Scientist: The surface this minibinder covers is a mostly helical patch on a transposase from Alphaproteobacteria, where arginines flank a hydrophobic cluster.

Target: MEKSRVTSPPYVADRAVLADATDLIARFGIDAAIEAASRADRSRDLGNVVHFCRWRQVERLVVLLNADEVTGTVH

Starting binder, 81 residues: PSELEKVLDKLGYSEEEKELVLMMAEMMPELGEDLLEILKEAAEKQGPKGRKKTKKKSLKYVKEQIKGHREAQEAAKKAAQ

Folding the sequences together gives this model.
């Protein structure tokens, strides 16, 4: 977090979450967060705690990455 | 007493298990909110068999997240040097 404040990522407990977020953005663009949310809902319907929580993490990371690109704080 | 702690008690988590979940929720509040949401649903809708399965999965998840968070903190500390 320190030295790279402008590019500090959110907490990322699992590199797979970052990989999933990046993949969804590459494949779905601005709809990536919607896709992640849909996967979380399906996991919840199936009672899959682990997948639900992971897709919620992916969704949050996608939102952050897309917002960070738009608002850019390189100054 | 947090709402998460109350749900954990209702679902039969031991004191050690609760401490682990609450530690994750303190370290990573957003993950604690996610877990609270699905555990509340489990307490309202699942029978004993479902609750036992949910408890096992949630504890595995919690342990993985704490480990990952600690590794990320160590990496950030090294990068700060």
């Amino acid at each position: 977090m320190e030295k790279s404040r402008v590019t500090s990522p959110p907490y990322v407990a699992d590199r797979a979450v970052l990989a999933d977020a990046t993949d969804l953005i590459a494949r779905f663009g601005i709809d990536a967060a919607i896709e992640a949310a849909s996967r979380a809902d399906r996991s919840r319907d199936l009672g899959n705690v682990v997948h639900f929580c992971r897709w919620r993490q992916v969704e949050r990371l996608v939102v952050l990455l897309n917002a960070d690109e738009v608002t850019g704080t390189v100054h | 007493p947090s709402e998460l702690e109350k749900v954990l008690d209702k679902l039969g988590y031991s004191e050690e298990e609760k401490e682990l979940v609450l530690m994750m929720a303190e370290m990573m509040p957003e993950l604690g909110e996610d877990l609270l949401e699905i555990l509340k649903e489990a307490a309202e809708k699942q029978g004993p068999k479902g609750r036992k399965k949910t408890k096992k999965k949630s504890l595995k998840y919690v342990k993985e997240q704490i480990k990952g968070h600690r590794e990320a903190q160590e990496a950030a500390k090294k990068a700060a040097q």

Colleague: Every structure and binding outcome here is computed, not measured.

Scientist: Trial 1 combines L31E, E41D and A76L. In binder helix 3, L31 touches target Q57 and E41 pairs with target R44; A76, in helix 4, has no stable contact. Should I expect binding to change?

Colleague: Yes, greatly for the better in the prediction, making this the current lead. E31 hydrogen-bonds to target Q57 and salt-bridges target R60, D41 keeps the R44 pairing, and L76 stays unengaged. Binder Q65 replaces Y61 in bonding to Q57. Another acid plausibly suits the arginines, but no substitution is isolated.

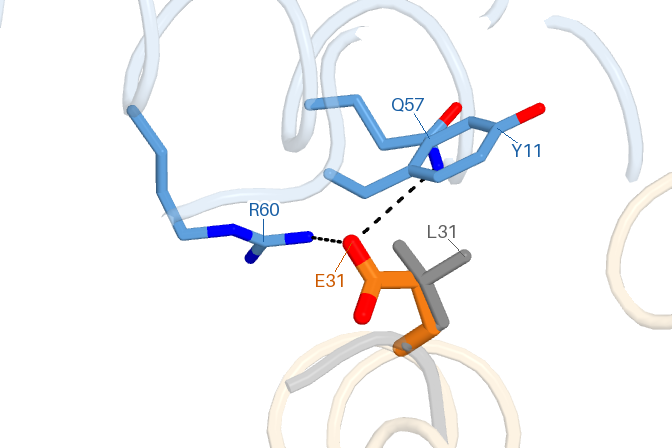
L31E, old side chain gray and new orange, with target Y11, Q57 and R60 in blue. Each close-up shows one of several predicted models, with close polar atoms joined by dashes; a bond that most other predictions lack is treated as absent in the text.

Scientist: Y61, in binder helix 4, rests against target C53. Does Y61E leave affinity intact?

Colleague: No, predicted affinity drops sharply, and no reliable pose emerges. A charge probably substitutes poorly for the ring.

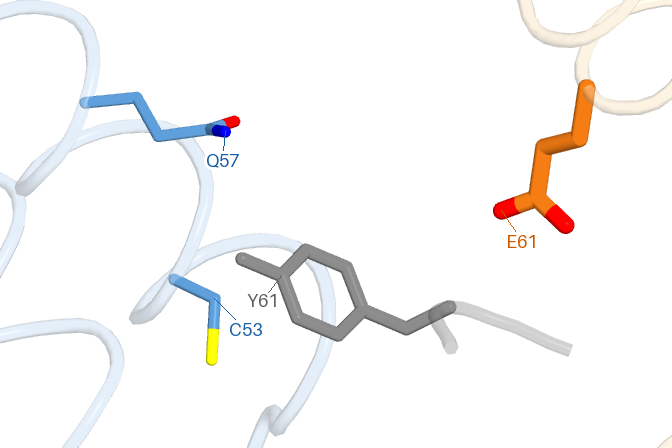
Y61E overlaid on the earlier pose, with target C53 and Q57.

Scientist: Binder loop residue M28 lacks stable contacts, E37 meets target F52 and R56, and Q65 bonds to target Q57. What is expected of M28F, E37K and Q65D together?

Colleague: Probably much diminished binding, with no dependable placement. Lysine may repel target R56, though any of the three could contribute.

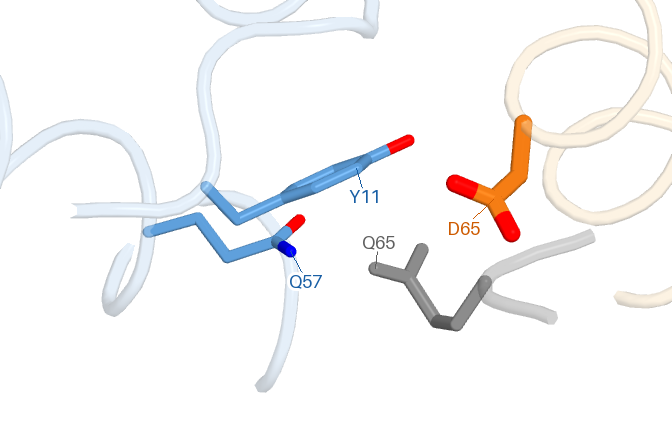
Q65D overlaid on the earlier pose, with target Y11 and Q57.

Scientist: Binder E30 salt-bridges target R60, L35 grazes target V49 and C53, and H69 is unengaged. Where does a variant with E30Q, L35Q and H69Y stand?

Colleague: Far behind the current lead in predicted binding. Q30 touches R60 without the bridge, Q35 still grazes its neighbors, and Y69 reaches target Y11. The lost charge is one possible cause.

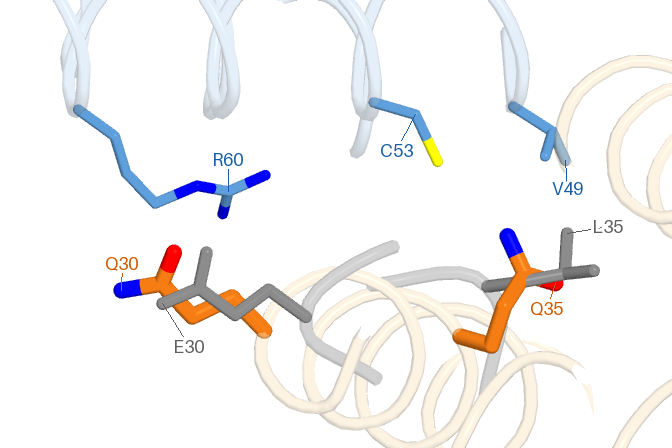
E30Q and L35Q with target V49, C53 and R60.

Scientist: Binder L76 and loop residues M28 and Q46 make no lasting contacts. Would M28F, Q46A and L76F strengthen binding?

Colleague: No, it is predicted to weaken greatly. The binder shifts, F28 meets target Y11, F76 brushes target T7, and E31 loses its hydrogen bond. The new contacts may compete with better ones.

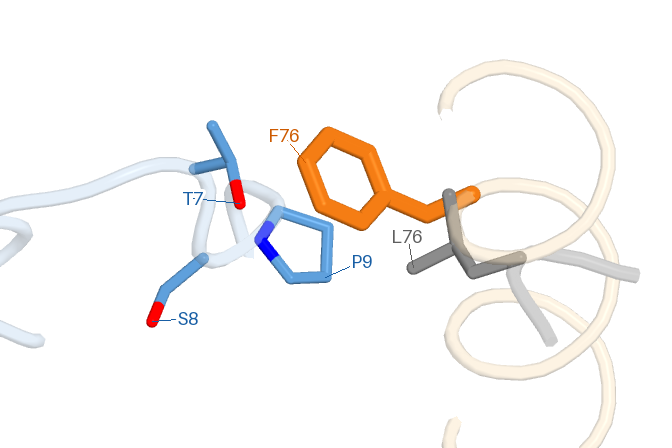
L76F with target T7, S8 and P9.

Scientist: Does E30N alone, replacing an acid paired with target R60, compromise recognition?

Colleague: Yes, severely in the model. N30 still touches R60 but forms no salt bridge, suggesting that charge matters here.

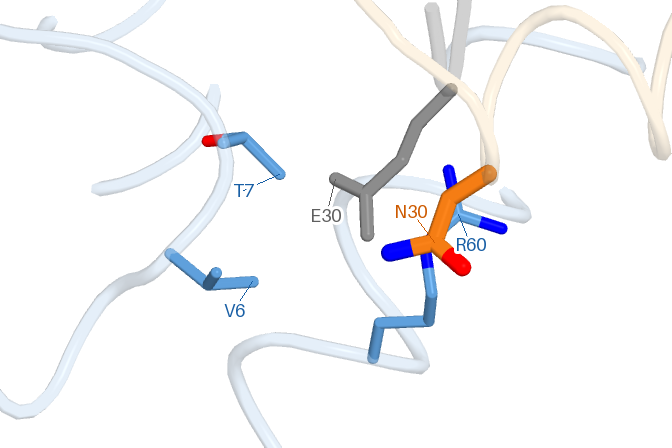
E30N with target V6, T7 and R60.

Scientist: Should I expect Q46R, at that unengaged binder loop position, to change binding?

Colleague: Yes, expect it to worsen. R46 skims target R44 through G47, while binder E31 loses its hydrogen bond and D41 its salt bridge. Positive charge near target R44 may be unwelcome.

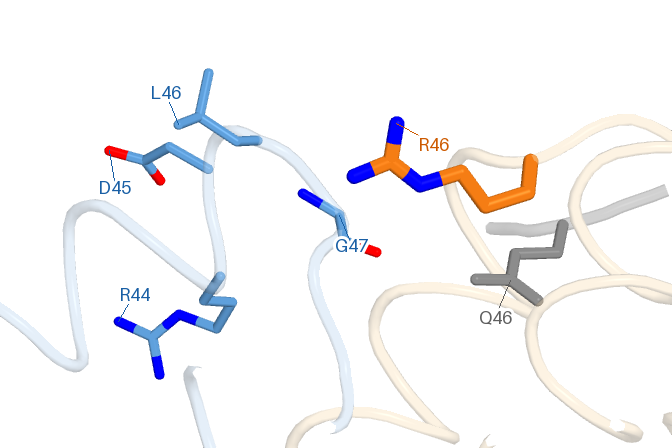
Q46R with target R44, D45, L46 and G47.

Scientist: In binder helix 4, R51 has no steady partner, Q65 bonds to target Q57, and A72 grazes target A13. Do R51K, Q65N and A72M preserve affinity?

Colleague: No, computed affinity falls steeply. None of the replacements holds a contact. Asparagine may be too short to reach Q57, but this trial cannot separate the effects.

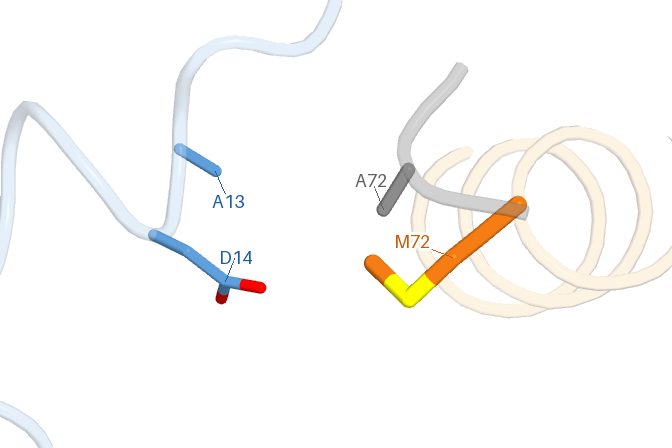
A72M with target A13 and D14.

Scientist: I38, in binder helix 3, lies against target R44, V49 and F52. What is the expected outcome of I38F?

Colleague: Probably improved binding, and it becomes the current lead. F38 keeps those partners and adds target loop residues G47 and N48. The ring seems to fill the site better, although binder D41 loses its salt bridge and T54 its contact with target V49.

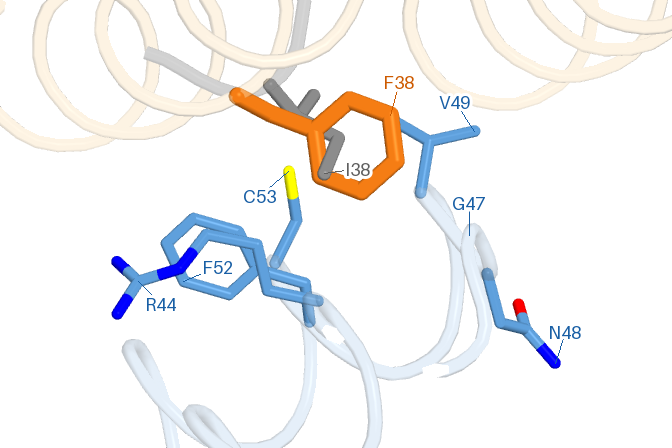
I38F with target R44, G47, N48, V49, F52 and C53.

Scientist: Where does Y61S, replacing the ring against target C53, stand relative to the current lead?

Colleague: Far behind, by prediction. S61 holds no contact, and the binder shifts, separating E30 from target R60 and Q65 from target Q57. The ring may help seat the binder.

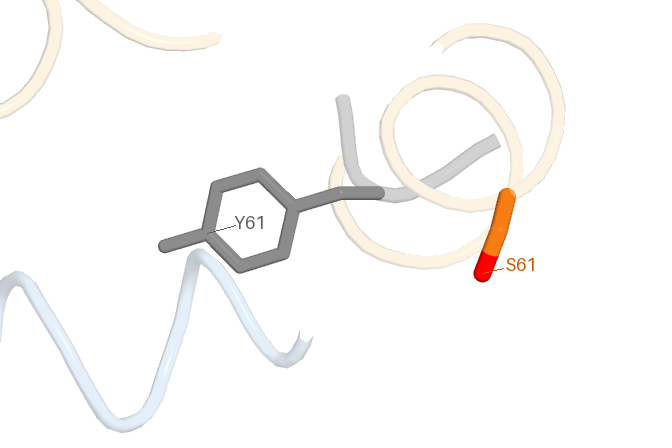
Y61S, with the old binder overlaid on the new pose.

Scientist: Binder F38 spans target R44, G47, N48, V49 and F52. Would F38W strengthen binding?

Colleague: No, modelled binding weakens dramatically, with no trustworthy pose. Tryptophan is probably too bulky.

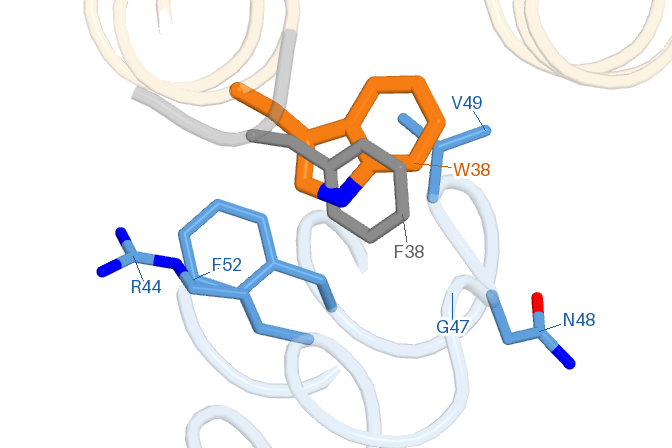
F38W with target R44, G47, N48, V49 and F52.

Scientist: F38S, K57Y and Q65R replace that same ring, a lysine grazing target V49 and V50, and a partner of target Q57. Is recognition compromised?

Colleague: Yes, heavily in the prediction, and the binder cannot be placed reliably. Serine may leave the hydrophobic patch uncovered, though its share is uncertain.

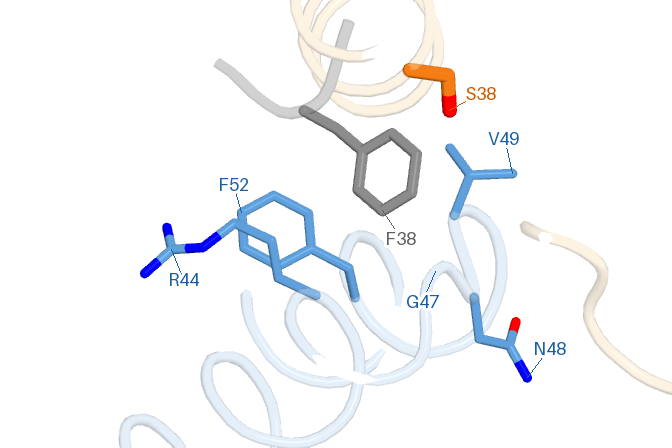
F38S overlaid on the earlier pose, with target R44, V49 and F52.

Scientist: Binder E37 bridges target R44 and R56 and touches F52; binder D41 touches R44, and K57 skims the two valines. Should I expect E37S, D41Q and K57I to change binding?

Colleague: Yes, expect it to be much worse. S37 and Q41 hydrogen-bond to target R44, Q41 also to target D45, and I57 meets target V49. Neutral contacts apparently cannot replace the salt bridges, though the effects are entangled.

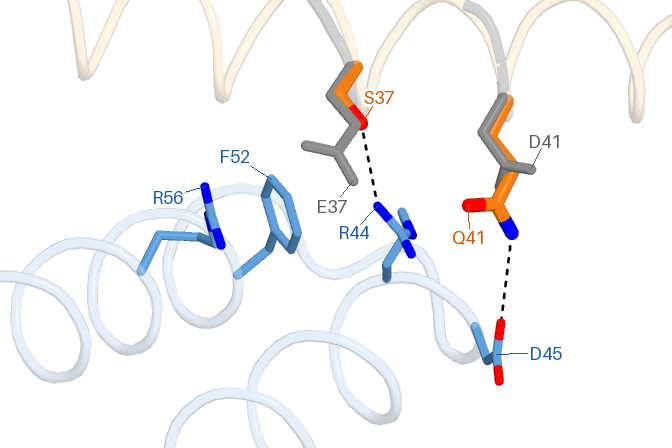
E37S and D41Q with target R44, D45, F52 and R56.

Scientist: Does F38Y, altering the ring beside the target's G47 loop, leave affinity intact?

Colleague: No, predicted affinity drops. Y38 keeps the other partners but loses G47, and binder D34 loses its bridge to target R56. The hydroxyl may fit awkwardly.

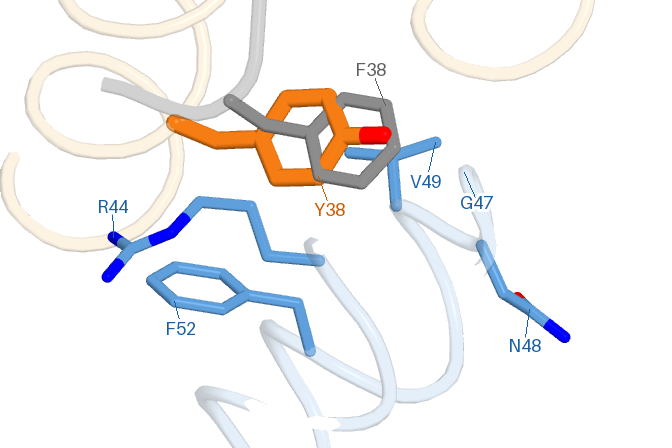
F38Y with target R44, G47, N48, V49 and F52.

Scientist: Binder E30, D41 and Y61 contact target R60, R44 and C53, respectively. What is expected of E30D, D41E and Y61S?

Colleague: Probably far weaker binding, without a credible pose. Both acids keep their charge, and Y61S fares badly alone, so it could suffice as an explanation.

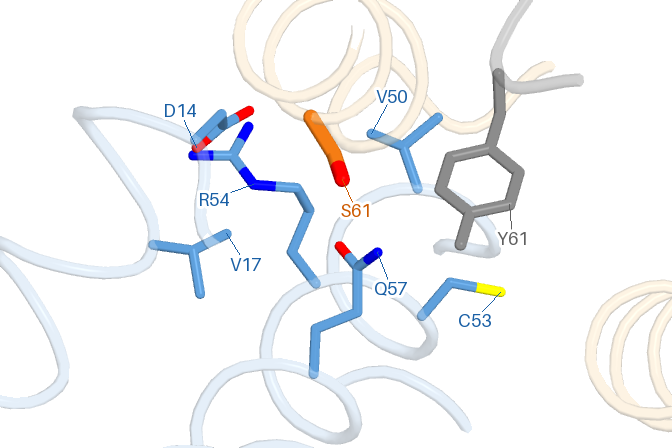
Y61S overlaid on the earlier pose, with target V50, C53, R54 and Q57.

Scientist: Where does Y61F stand, removing the hydroxyl from the ring on target C53?

Colleague: About level in predicted binding, so the current lead stays. F61 retains that contact, and binder T54 regains target V49. The ring seems to matter more than its hydroxyl.

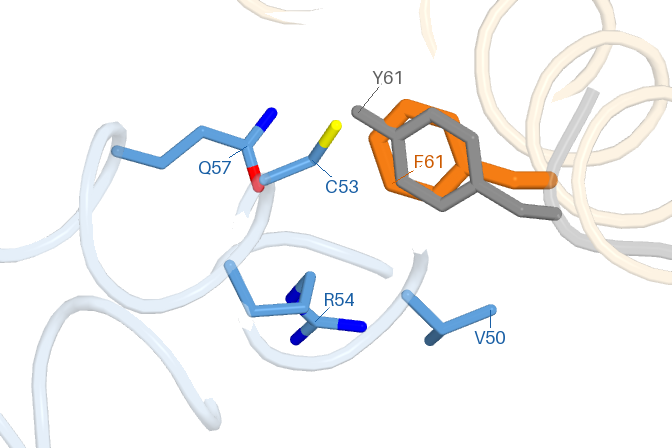
Y61F with target V50, C53, R54 and Q57.

Scientist: Binder Q46 now brushes target G47. Would Q46A strengthen binding?

Colleague: No, it is predicted to weaken greatly. A46 has no stable contact, while binder K45 gains a bridge to target D45. These contacts don't explain so large a loss.

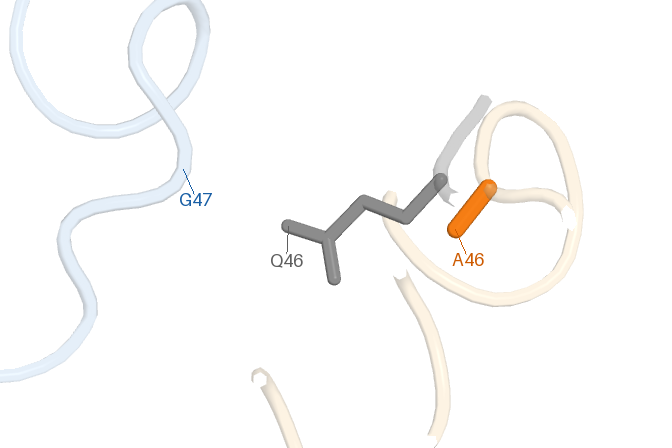
Q46A with target G47.

Scientist: Binder E30 pairs with target R60, L35 grazes target V49 and C53, and Y61 rests on C53. Do E30Q, L35F and Y61S compromise recognition?

Colleague: Yes, severely in the model, leaving no convincing pose. Losing both charge and ring probably contributes; the role of L35F is unclear.

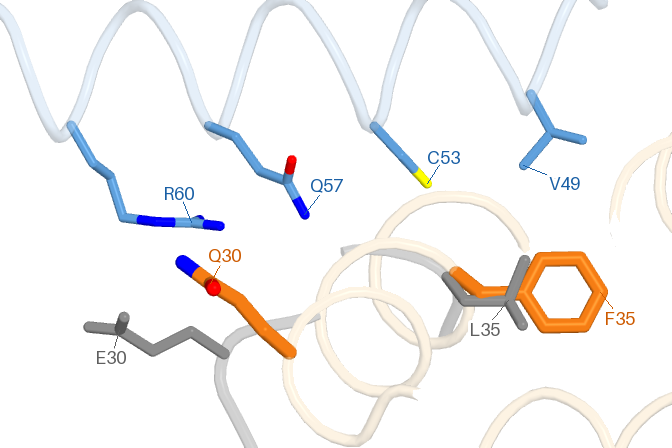
L35F and E30Q with target V49, C53, Q57 and R60.

Scientist: Which design ranks best overall?

Colleague: The one carrying L31E, I38F, E41D and A76L, with a confidently modelled interface and predicted binding far better than the start's.

Its sequence: PSELEKVLDKLGYSEEEKELVLMMAEMMPEEGEDLLEFLKDAAEKQGPKGRKKTKKKSLKYVKEQIKGHREAQEALKKAAQ

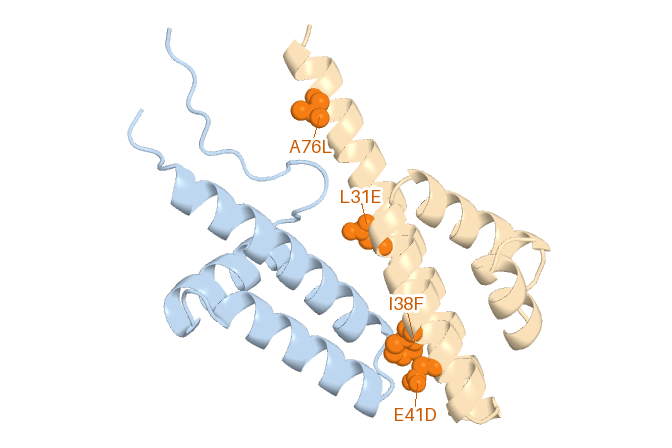
The final complex, target pale blue and binder pale orange, with substituted side chains as orange spheres.

Scientist: What does this target want from a binder?

Colleague: The predictions favor acids along helix 3: E30 and E31 for target R60, D34 for target R56 and R60, and E37 for target R44 and R56. At binder position 38, over target V49 and F52, they prefer phenylalanine to isoleucine, tyrosine and especially tryptophan. In helix 4 they favor tyrosine or phenylalanine at 61 against target C53 and, less certainly, glutamine at 65 for target Q57. They argue against neutralizing the acids, removing either ring, or replacing binder Q46 with alanine or arginine.